An aspartate on a surface loop, next to a hydrophobic patch of valine, leucine and methionine, marks the site considered here. The target is a calcium-mediated lectin domain-containing protein from Ophiocordycipitaceae, possibly a single domain of it, and the binder is an antibody Fv. All structures are computed, and every statement about binding is a prediction from a modeled interface, not a measurement.

Target sequence: MPAKVHISANKAIISGASGNFRSATIKANADVLQLVTIRVDETDFRFTGMGEADKIIGSTQLPDSFDKIEVTSEFVDGQKARPSVELRNMGFSSLGAGGKLVIVAENGDDESFDDTIIEFHA

Starting VH and VL sequences: VH: QVQLVQSGAELKKPGSSVKVSCKASGYNFDWLVINWVKQAPGQGLEWIGRILGLDGDTHYNQDFKDKATLTVDKSTNTAYMELSSLRSEDTAVYYCARRDLSRLVDWGQGTLVTVSS VL: DIQMTQSPSTLSASVGDRVTITCKASENVRNKLSWYQQKPGKAPKLLIYGITSLQTGVPSRFSGSGSGTDFTLTISSLQPDDFATYYCGQNYKHRWTFGQGTKVEVK

Here is the predicted structure of the unmutated complex.
Amino acid sequence: MPAKVHISANKAIISGASGNFRSATIKANADVLQLVTIRVDETDFRFTGMGEADKIIGSTQLPDSFDKIEVTSEFVDGQKARPSVELRNMGFSSLGAGGKLVIVAENGDDESFDDTIIEFHA
Amino acid sequence: QVQLVQSGAELKKPGSSVKVSCKASGYNFDWLVINWVKQAPGQGLEWIGRILGLDGDTHYNQDFKDKATLTVDKSTNTAYMELSSLRSEDTAVYYCARRDLSRLVDWGQGTLVTVSS
Amino acid sequence: DIQMTQSPSTLSASVGDRVTITCKASENVRNKLSWYQQKPGKAPKLLIYGITSLQTGVPSRFSGSGSGTDFTLTISSLQPDDFATYYCGQNYKHRWTFGQGTKVEVK
Repeated sequence: MPAKVHISANKAIISGASGNFRSATIKANADVLQLVTIRVDETDFRFTGMGEADKIIGSTQLPDSFDKIEVTSEFVDGQKARPSVELRNMGFSSLGAGGKLVIVAENGDDESFDDTIIEFHA
Repeated sequence: QVQLVQSGAELKKPGSSVKVSCKASGYNFDWLVINWVKQAPGQGLEWIGRILGLDGDTHYNQDFKDKATLTVDKSTNTAYMELSSLRSEDTAVYYCARRDLSRLVDWGQGTLVTVSS
Repeated sequence: DIQMTQSPSTLSASVGDRVTITCKASENVRNKLSWYQQKPGKAPKLLIYGITSLQTGVPSRFSGSGSGTDFTLTISSLQPDDFATYYCGQNYKHRWTFGQGTKVEVK
């Protein structure tokens, strides 16, 4: 069964993905600090950074077994974190040596939908 | 309140280098995006580049890529700009400024660098 | 690079005058336009960001307008504290460029 992705505002919930993904990589294309939390069941992995040209701002290995992953995307506005305006599921890619799931985020300033890129790799 | 305090004026000879500091307080240094701006005597504002406090990620104006080097020291909450191979046209006031989205909201007091033989 | 052309270069005015300064971008900068005030020997001070938004602590006599490539800073009734040089700035595509400045001086 392929993973199911449900997106609401600045959050994506990924279910049915246990054993499908070994790692996650977070990339940035923003001149604004990006804040990403990947919650695997009850464990949080937090990433912070900014940059250009798909700058990798973090990566993590995923546990072998889990029920769901929740991705939360935010950016820094002055003294506080603000939710990204929209996330999109860019779908699965089987190109190359393994499949990946790509979630992208938009802060709302240019609608490029690449301010933050979260890749889950098989 | 956010404060950016810069190092004092510098008198330098051509061919030397200078390192200007910008000490930040009142803001989370990991979130700090410092931009450096040049203002030559009687002239307008020219952007040099910016640096992120978290990891030192930089983005430079192409015109300054071989002139300026931006660094940070998280242990002292300080950003630095080093100017190399100084020439008379490098004489200017240099500002650090905190960028918040599309605005330069907090400015240091400026550092005069004078290059004179 | 996006070039910012500011006019006039110098403006003579009296207290109470309505002052208008224009700024033209060589391409569309969206809402990434801000205005700064600078007095001699001092750092620039942010007045307006996002074309029209007034920075905290800036008097309401300052206002911004325009869109895309054509922008205006207006001082509705000039005060003695407003004699200064004004700059527009933009950072669309993550690179800052500024207008050359408008000096507002006593008539």

Numbering is sequential along each chain and follows no antibody scheme. In the starting design, that aspartate, target D31, forms salt bridges with VH R50 and R99. VH W31, V33 and L52 cover the patch around target L33 and M50, while VH Y27 lies against target G78 and Q79. VH D55 and D57 pair with target K55, and VL K32 with target D109. Each variant is made from, and compared with, the working design, meaning the best one so far.

Variant 1 combines VH Y27L, VH L54D and VL H94K, and is predicted to weaken binding greatly. Beforehand, VH Y27 hydrogen-bonds to the backbone of target G78, VH L54 rests on target T48, and VL H94 lies against target D31. The variant cannot be placed reliably on the target, so its contacts are unknown. Removing an aromatic ring or charging a packing position could each be costly, but no edit can be singled out.

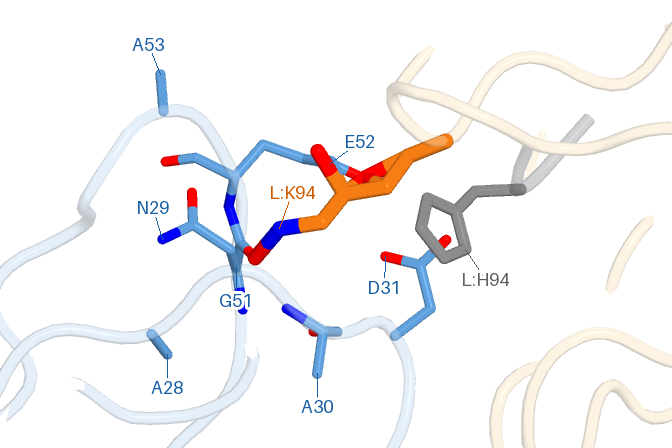
VL H94K near target A30, D31 and E52, with the old side chain gray, the new one orange and target residues blue. In every panel, a dashed line is a polar contact in that particular model; some don't hold up in repeat predictions, and the text doesn't count them.

Variant 2, with VH Y27Q, L52M and D57E, is also predicted to diminish binding sharply. These edits disturb the tyrosine on target G78 and Q79, the leucine on target L33 and M50, and an aspartate paired with target K55. Although two of the three are chemically conservative, no dependable model of the complex emerges to show which matters.

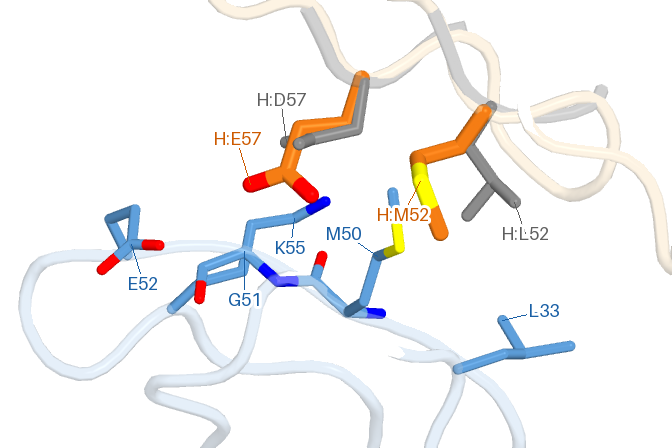
VH L52M and D57E near target L33, M50 and K55, with the variant laid onto the earlier design's pose.

In variant 3, VH I34L and D100K are predicted to weaken binding severely. VH I34 has no stable target contact, whereas VH D100 hydrogen-bonds to the backbone of target G78 and sits close to the like-charged target D77. Lysine might seem a way to turn repulsion into attraction, yet the variant finds no convincing placement. The aspartate's hydrogen bond may outweigh the repulsion, or I34L may disturb the antibody itself.

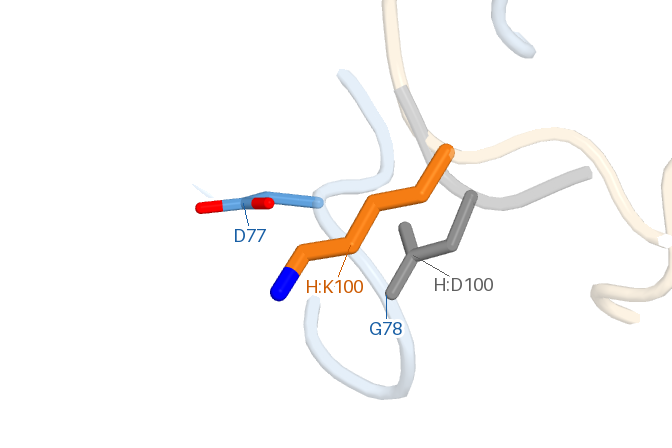
VH D100K beside target D77 and G78.

Variant 4 pairs VH L101V with VL N91H and is predicted to strengthen binding. The shorter valine keeps the leucine's contacts with target V32 and D77 and adds target F75, while VL H91 makes no stable contact. Elsewhere, VH R50 and H59 engage target E52 and VL K32 settles against target D109, though VH R99 loosens its hold on target D31. Valine may fit this partly hydrophobic spot more neatly, but the two effects are not separated. Both edits enter the working design.

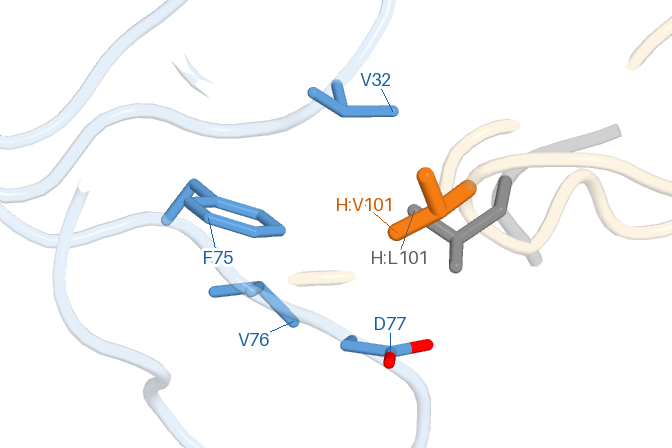
VH L101V among target V32, F75, V76 and D77.

Variant 5 carries VH L52G and VL K32F, which together are predicted to diminish binding. The leucine spans target L33, G49 and M50, whereas glycine only grazes M50. The lysine hydrogen-bonds to the backbone of target D109; phenylalanine gives that up and leans on target D110. Lost hydrophobic cover and a lost positive charge beside an acidic loop are both plausible causes.

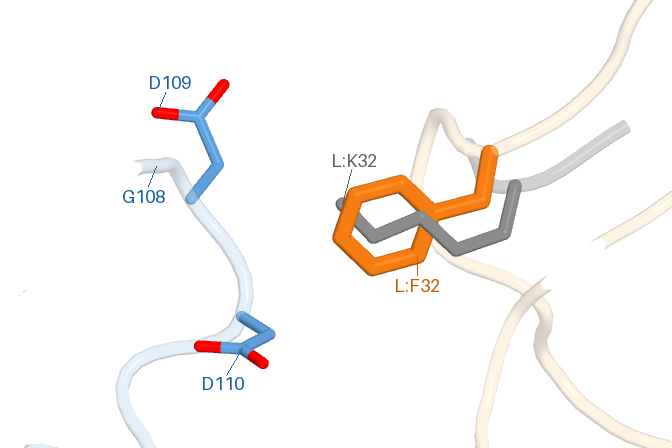
VL K32F beside target G108, D109 and D110.

With VH H59G and V101A, variant 6 is predicted to leave binding about the same. Glycine drops the contact with target E52, and VH R50 and VL H94 let go of that residue too. Alanine no longer reaches target V32 but stays against target F75 and D77, adding a backbone hydrogen bond to the latter. This suggests that the E52 contacts are dispensable or compensated. Neither edit is kept.

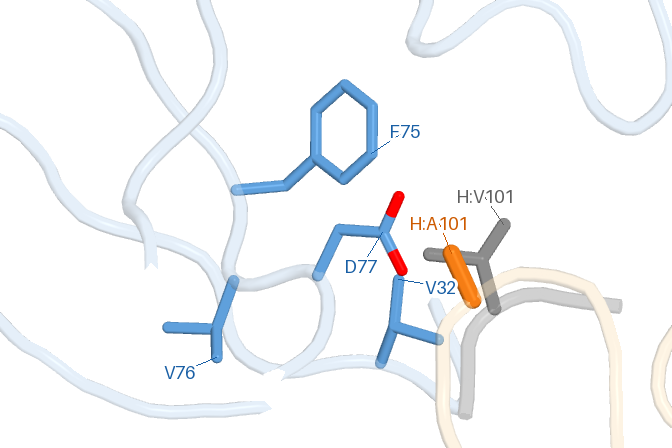
VH V101A with target V32, F75, V76 and D77.

Variant 7 introduces VH R99Q, VH V101M and VL H94F, and is predicted to weaken binding. Glutamine gains a hydrogen bond to the backbone of target D31, but methionine loses the valine's contact with target D77. Phenylalanine occupies much the same surface as the histidine without its hydrogen bond to target E52. The salt bridges from VH R50 to target E52 and VH D55 to target K55 also disappear, so polar losses may outweigh the added packing by VH W31.

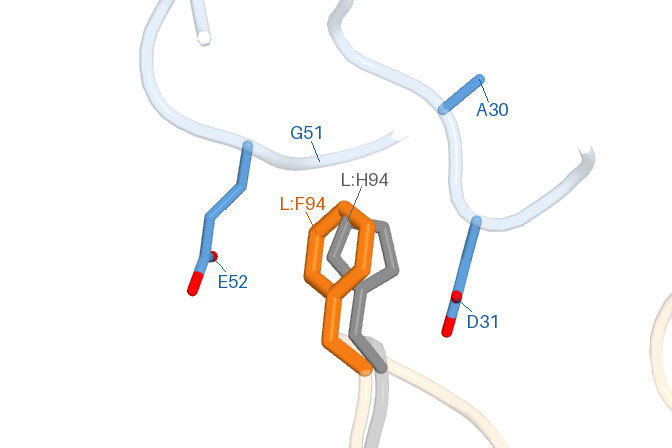
VL H94F near target A30, D31, G51 and E52, with the old binder laid onto the new pose.

Variant 8 makes the single edit VH R99K, which is predicted to boost binding. In the working design the arginine only brushes target D31 and V32; lysine lies against D31 and forms a salt bridge with it. Since the charge is unchanged, the benefit probably comes from geometry, with the smaller ammonium group better placed to meet the carboxylate. The edit is carried forward.

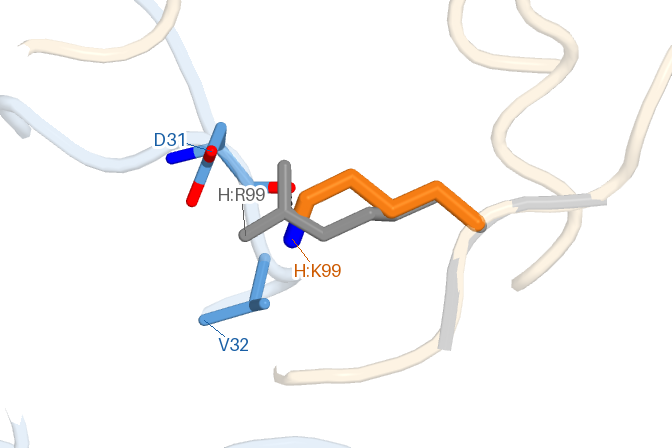
VH R99K beside target D31 and V32.

VH Y27K, the only edit in variant 9, is predicted to diminish binding. Tyrosine lies along target G78 and Q79 and hydrogen-bonds to the G78 backbone, while lysine scarcely reaches Q79. New packing by VH W31 and D100 does not make up the difference. A flat ring with a hydroxyl group appears to suit the backbone that a glycine leaves exposed.

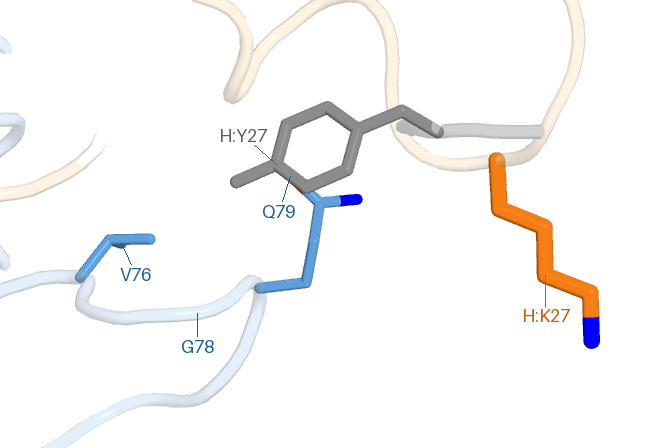
VH Y27K near target V76, G78 and Q79.

Variant 10 tests VL H94N alone and is predicted to weaken binding. Asparagine keeps the contacts with target D31 and E52, including the hydrogen bond to E52. It loses target A30, and VH R50 loses its salt bridge to target E52. That bridge also vanishes in variant 6 without a net penalty, so the contacts do not clearly explain this result.

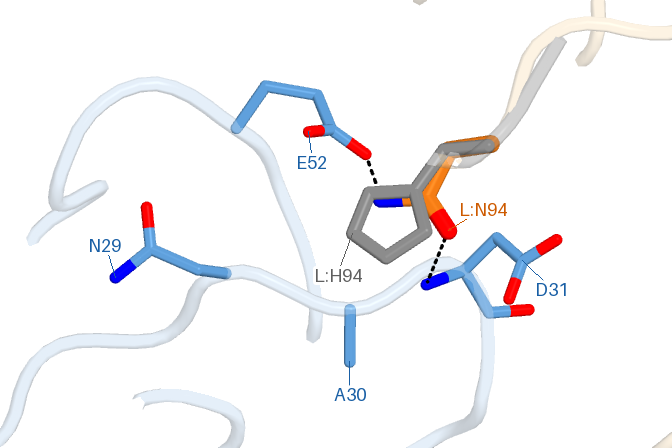
VL H94N with target N29, A30, D31 and E52.

In variant 11, VH V101L, VL N31L and VL Y92M are predicted to diminish binding. The restored leucine touches target F75 and D109 and makes a backbone hydrogen bond to target D77, but leaves target V32. Both VL positions are peripheral: leucine skims target D109 as the asparagine does, and methionine loses a faint contact with target D110. The result fits a preference for valine over leucine at VH 101 without isolating it.

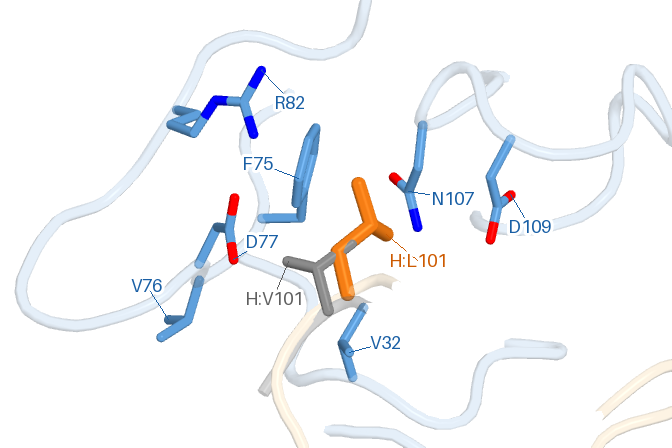
VH V101L among target V32, F75, D77 and D109.

Variant 12 brings together VH V101H, VL H91R and VL H94R, and is predicted to weaken binding greatly. The valine normally sits against target V32, F75 and D77, with both VL histidines near target D31. No trustworthy arrangement is obtained for the variant. Arginines would complement the acidic surface in charge, but all three replacements are larger and may crowd the interface.

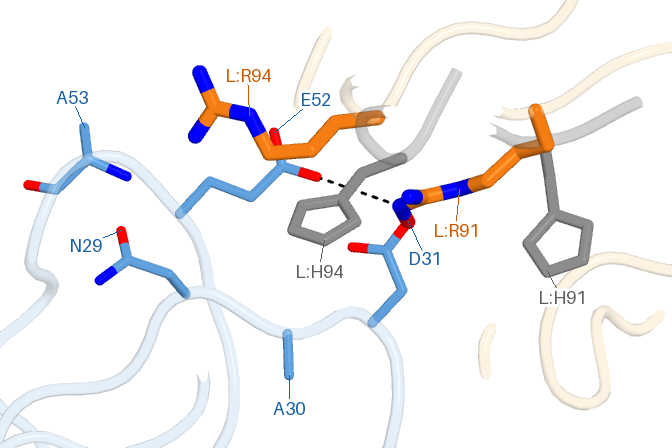
VL H94R and H91R near target A30, D31 and E52.

VH Y27H, D57M and V101T make up variant 13, which is predicted to diminish binding steeply. The edits remove the tyrosine on target G78 and Q79, take away a carboxylate paired with target K55, and put a hydroxyl where valine meets target V32 and F75. Any of these could matter, and the modeled complex is too uncertain to distinguish them.

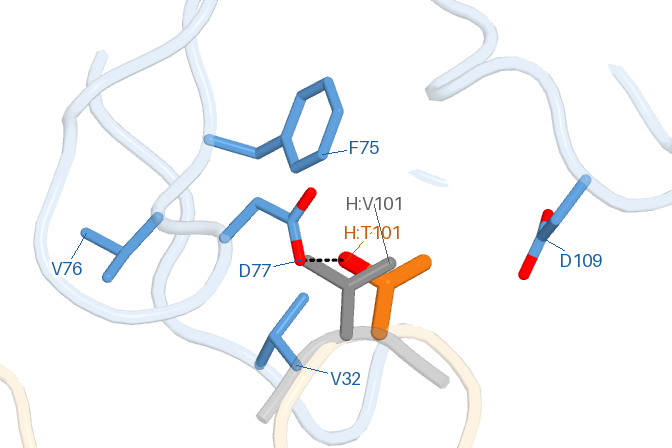
VH V101T with target V32, F75, D77 and D109.

Variant 14 pairs VH D57E with VH R103Y and is predicted to weaken binding drastically. VH D57 forms a salt bridge with target K55, whereas VH R103 only skirts target D77; the new contacts cannot be assigned with confidence. Each variant that alters D57 has fared very poorly, hinting that length matters as well as charge, although other edits always accompany the change.

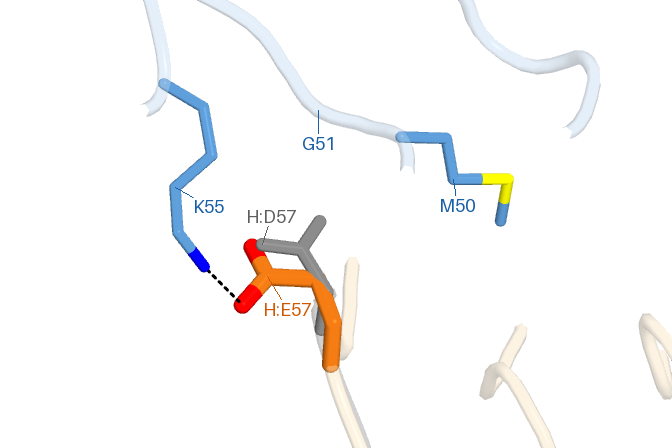
VH D57E near target M50, G51 and K55.

Variant 15 combines VH R103G, VL N31K and VL H94E, and is predicted to strengthen binding. The first two edits give up marginal contacts with target D77 and D109, respectively. The glutamate lacks the histidine's hydrogen bond and only grazes target D31, M50, G51 and E52. Elsewhere, the VH G26 backbone gains a hydrogen bond to target Q79, VH W31 reaches target A81, and VH V33 meets target L33. Meanwhile VH R50 and H59 release target E52, and VH D55 loses its salt bridge to target K55. The edited side chains' own contacts do not explain the gain, which may reflect a reseating of the first VH loop. All three edits join the working design.

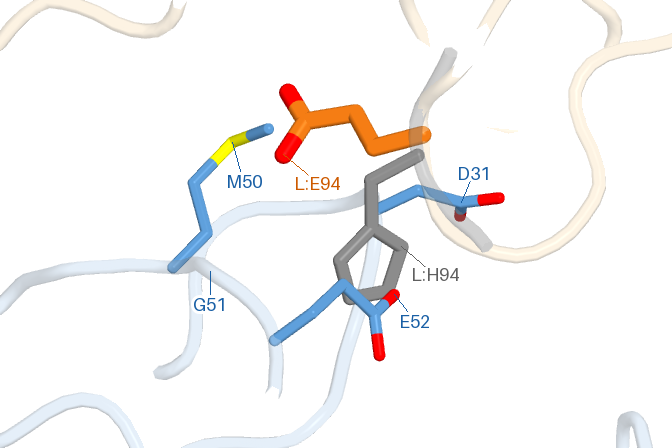
VL H94E near target D31, M50, G51 and E52, with the old binder laid onto the new pose.

In variant 16, VH G26Y, VH V33F and VL E94G are predicted to diminish binding severely. In the working design, VH G26 bonds through its backbone to target Q79, VH V33 fits against target L33 and M50, and VL E94 makes only light contact. The variant has no reliable placement. Two aromatic rings may be too bulky for this closely seated loop, though the glycine could also contribute.

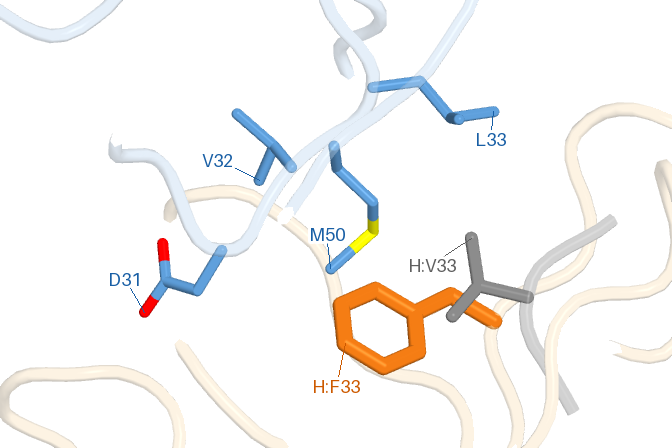
VH V33F beside target D31, V32, L33 and M50.

Variant 17 makes the edit VH L52G by itself and is predicted to weaken binding. Leucine covers target L33 and M50, while glycine holds no lasting contact, and VH R50 now lies near the like-charged target K55. In agreement with variant 5, the hydrophobic patch appears to need a side chain over it at this position.

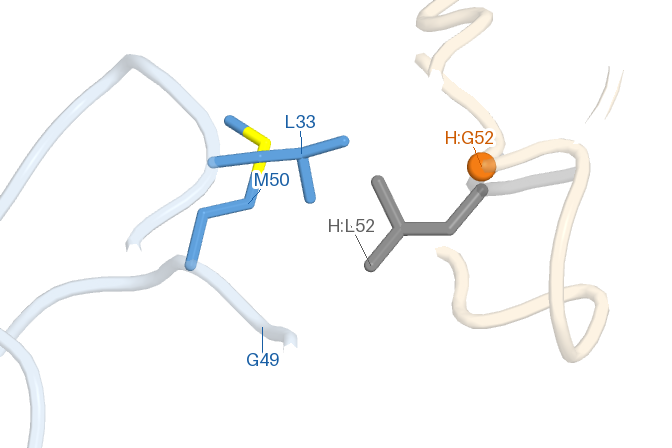
VH L52G with target L33, G49 and M50.

The best design overall is variant 15, carrying VH R99K, L101V and R103G with VL N31K, N91H and H94E. Its interface is modeled with confidence, and it is predicted to bind far more strongly than the starting design.

Final VH and VL sequences: VH: QVQLVQSGAELKKPGSSVKVSCKASGYNFDWLVINWVKQAPGQGLEWIGRILGLDGDTHYNQDFKDKATLTVDKSTNTAYMELSSLRSEDTAVYYCARKDVSGLVDWGQGTLVTVSS VL: DIQMTQSPSTLSASVGDRVTITCKASENVRKKLSWYQQKPGKAPKLLIYGITSLQTGVPSRFSGSGSGTDFTLTISSLQPDDFATYYCGQHYKERWTFGQGTKVEVK

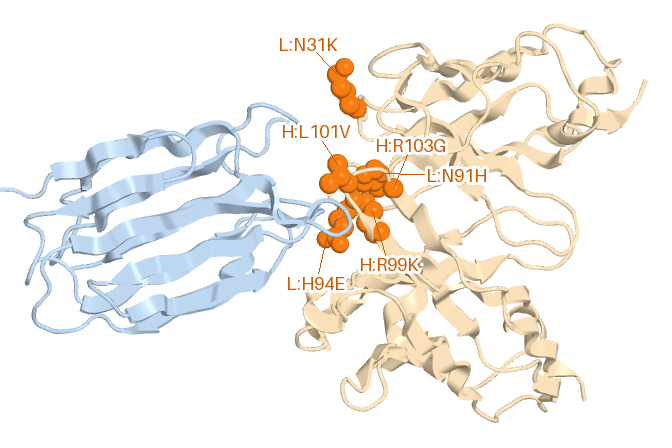
The whole final complex, with the target pale blue, the binder pale orange and side chains that differ from the start as orange spheres.

Taken together, the predictions favor a binder that covers the hydrophobic patch and meets the surrounding charges with side chains of suitable size. Single edits give the clearest evidence: lysine at VH 99 to pair with target D31, tyrosine at VH 27 against target G78 and Q79, and leucine at VH 52 over target L33 and M50. Combined edits point more tentatively to a compact nonpolar residue at VH 101 beside target F75, aspartate at VH 57 for target K55, small residues at VH 26 and 33, and lysine at VL 32, which bridges target D31 and D109 in the final model. VH W31 packs broadly there and VL H91 hydrogen-bonds to target D31, although neither is tested alone.

The predictions disfavor stripping the side chain from VH 52 or trading the ring at VH 27 for lysine. Variants that add bulk at VH 33 or 101, or long basic side chains at VH 100, VL 91 or VL 94, also fare poorly, always in combination with other edits. Although the site is acidic, the favored design has glutamate at VL 94, so positive charge is expected to help only where it is well placed.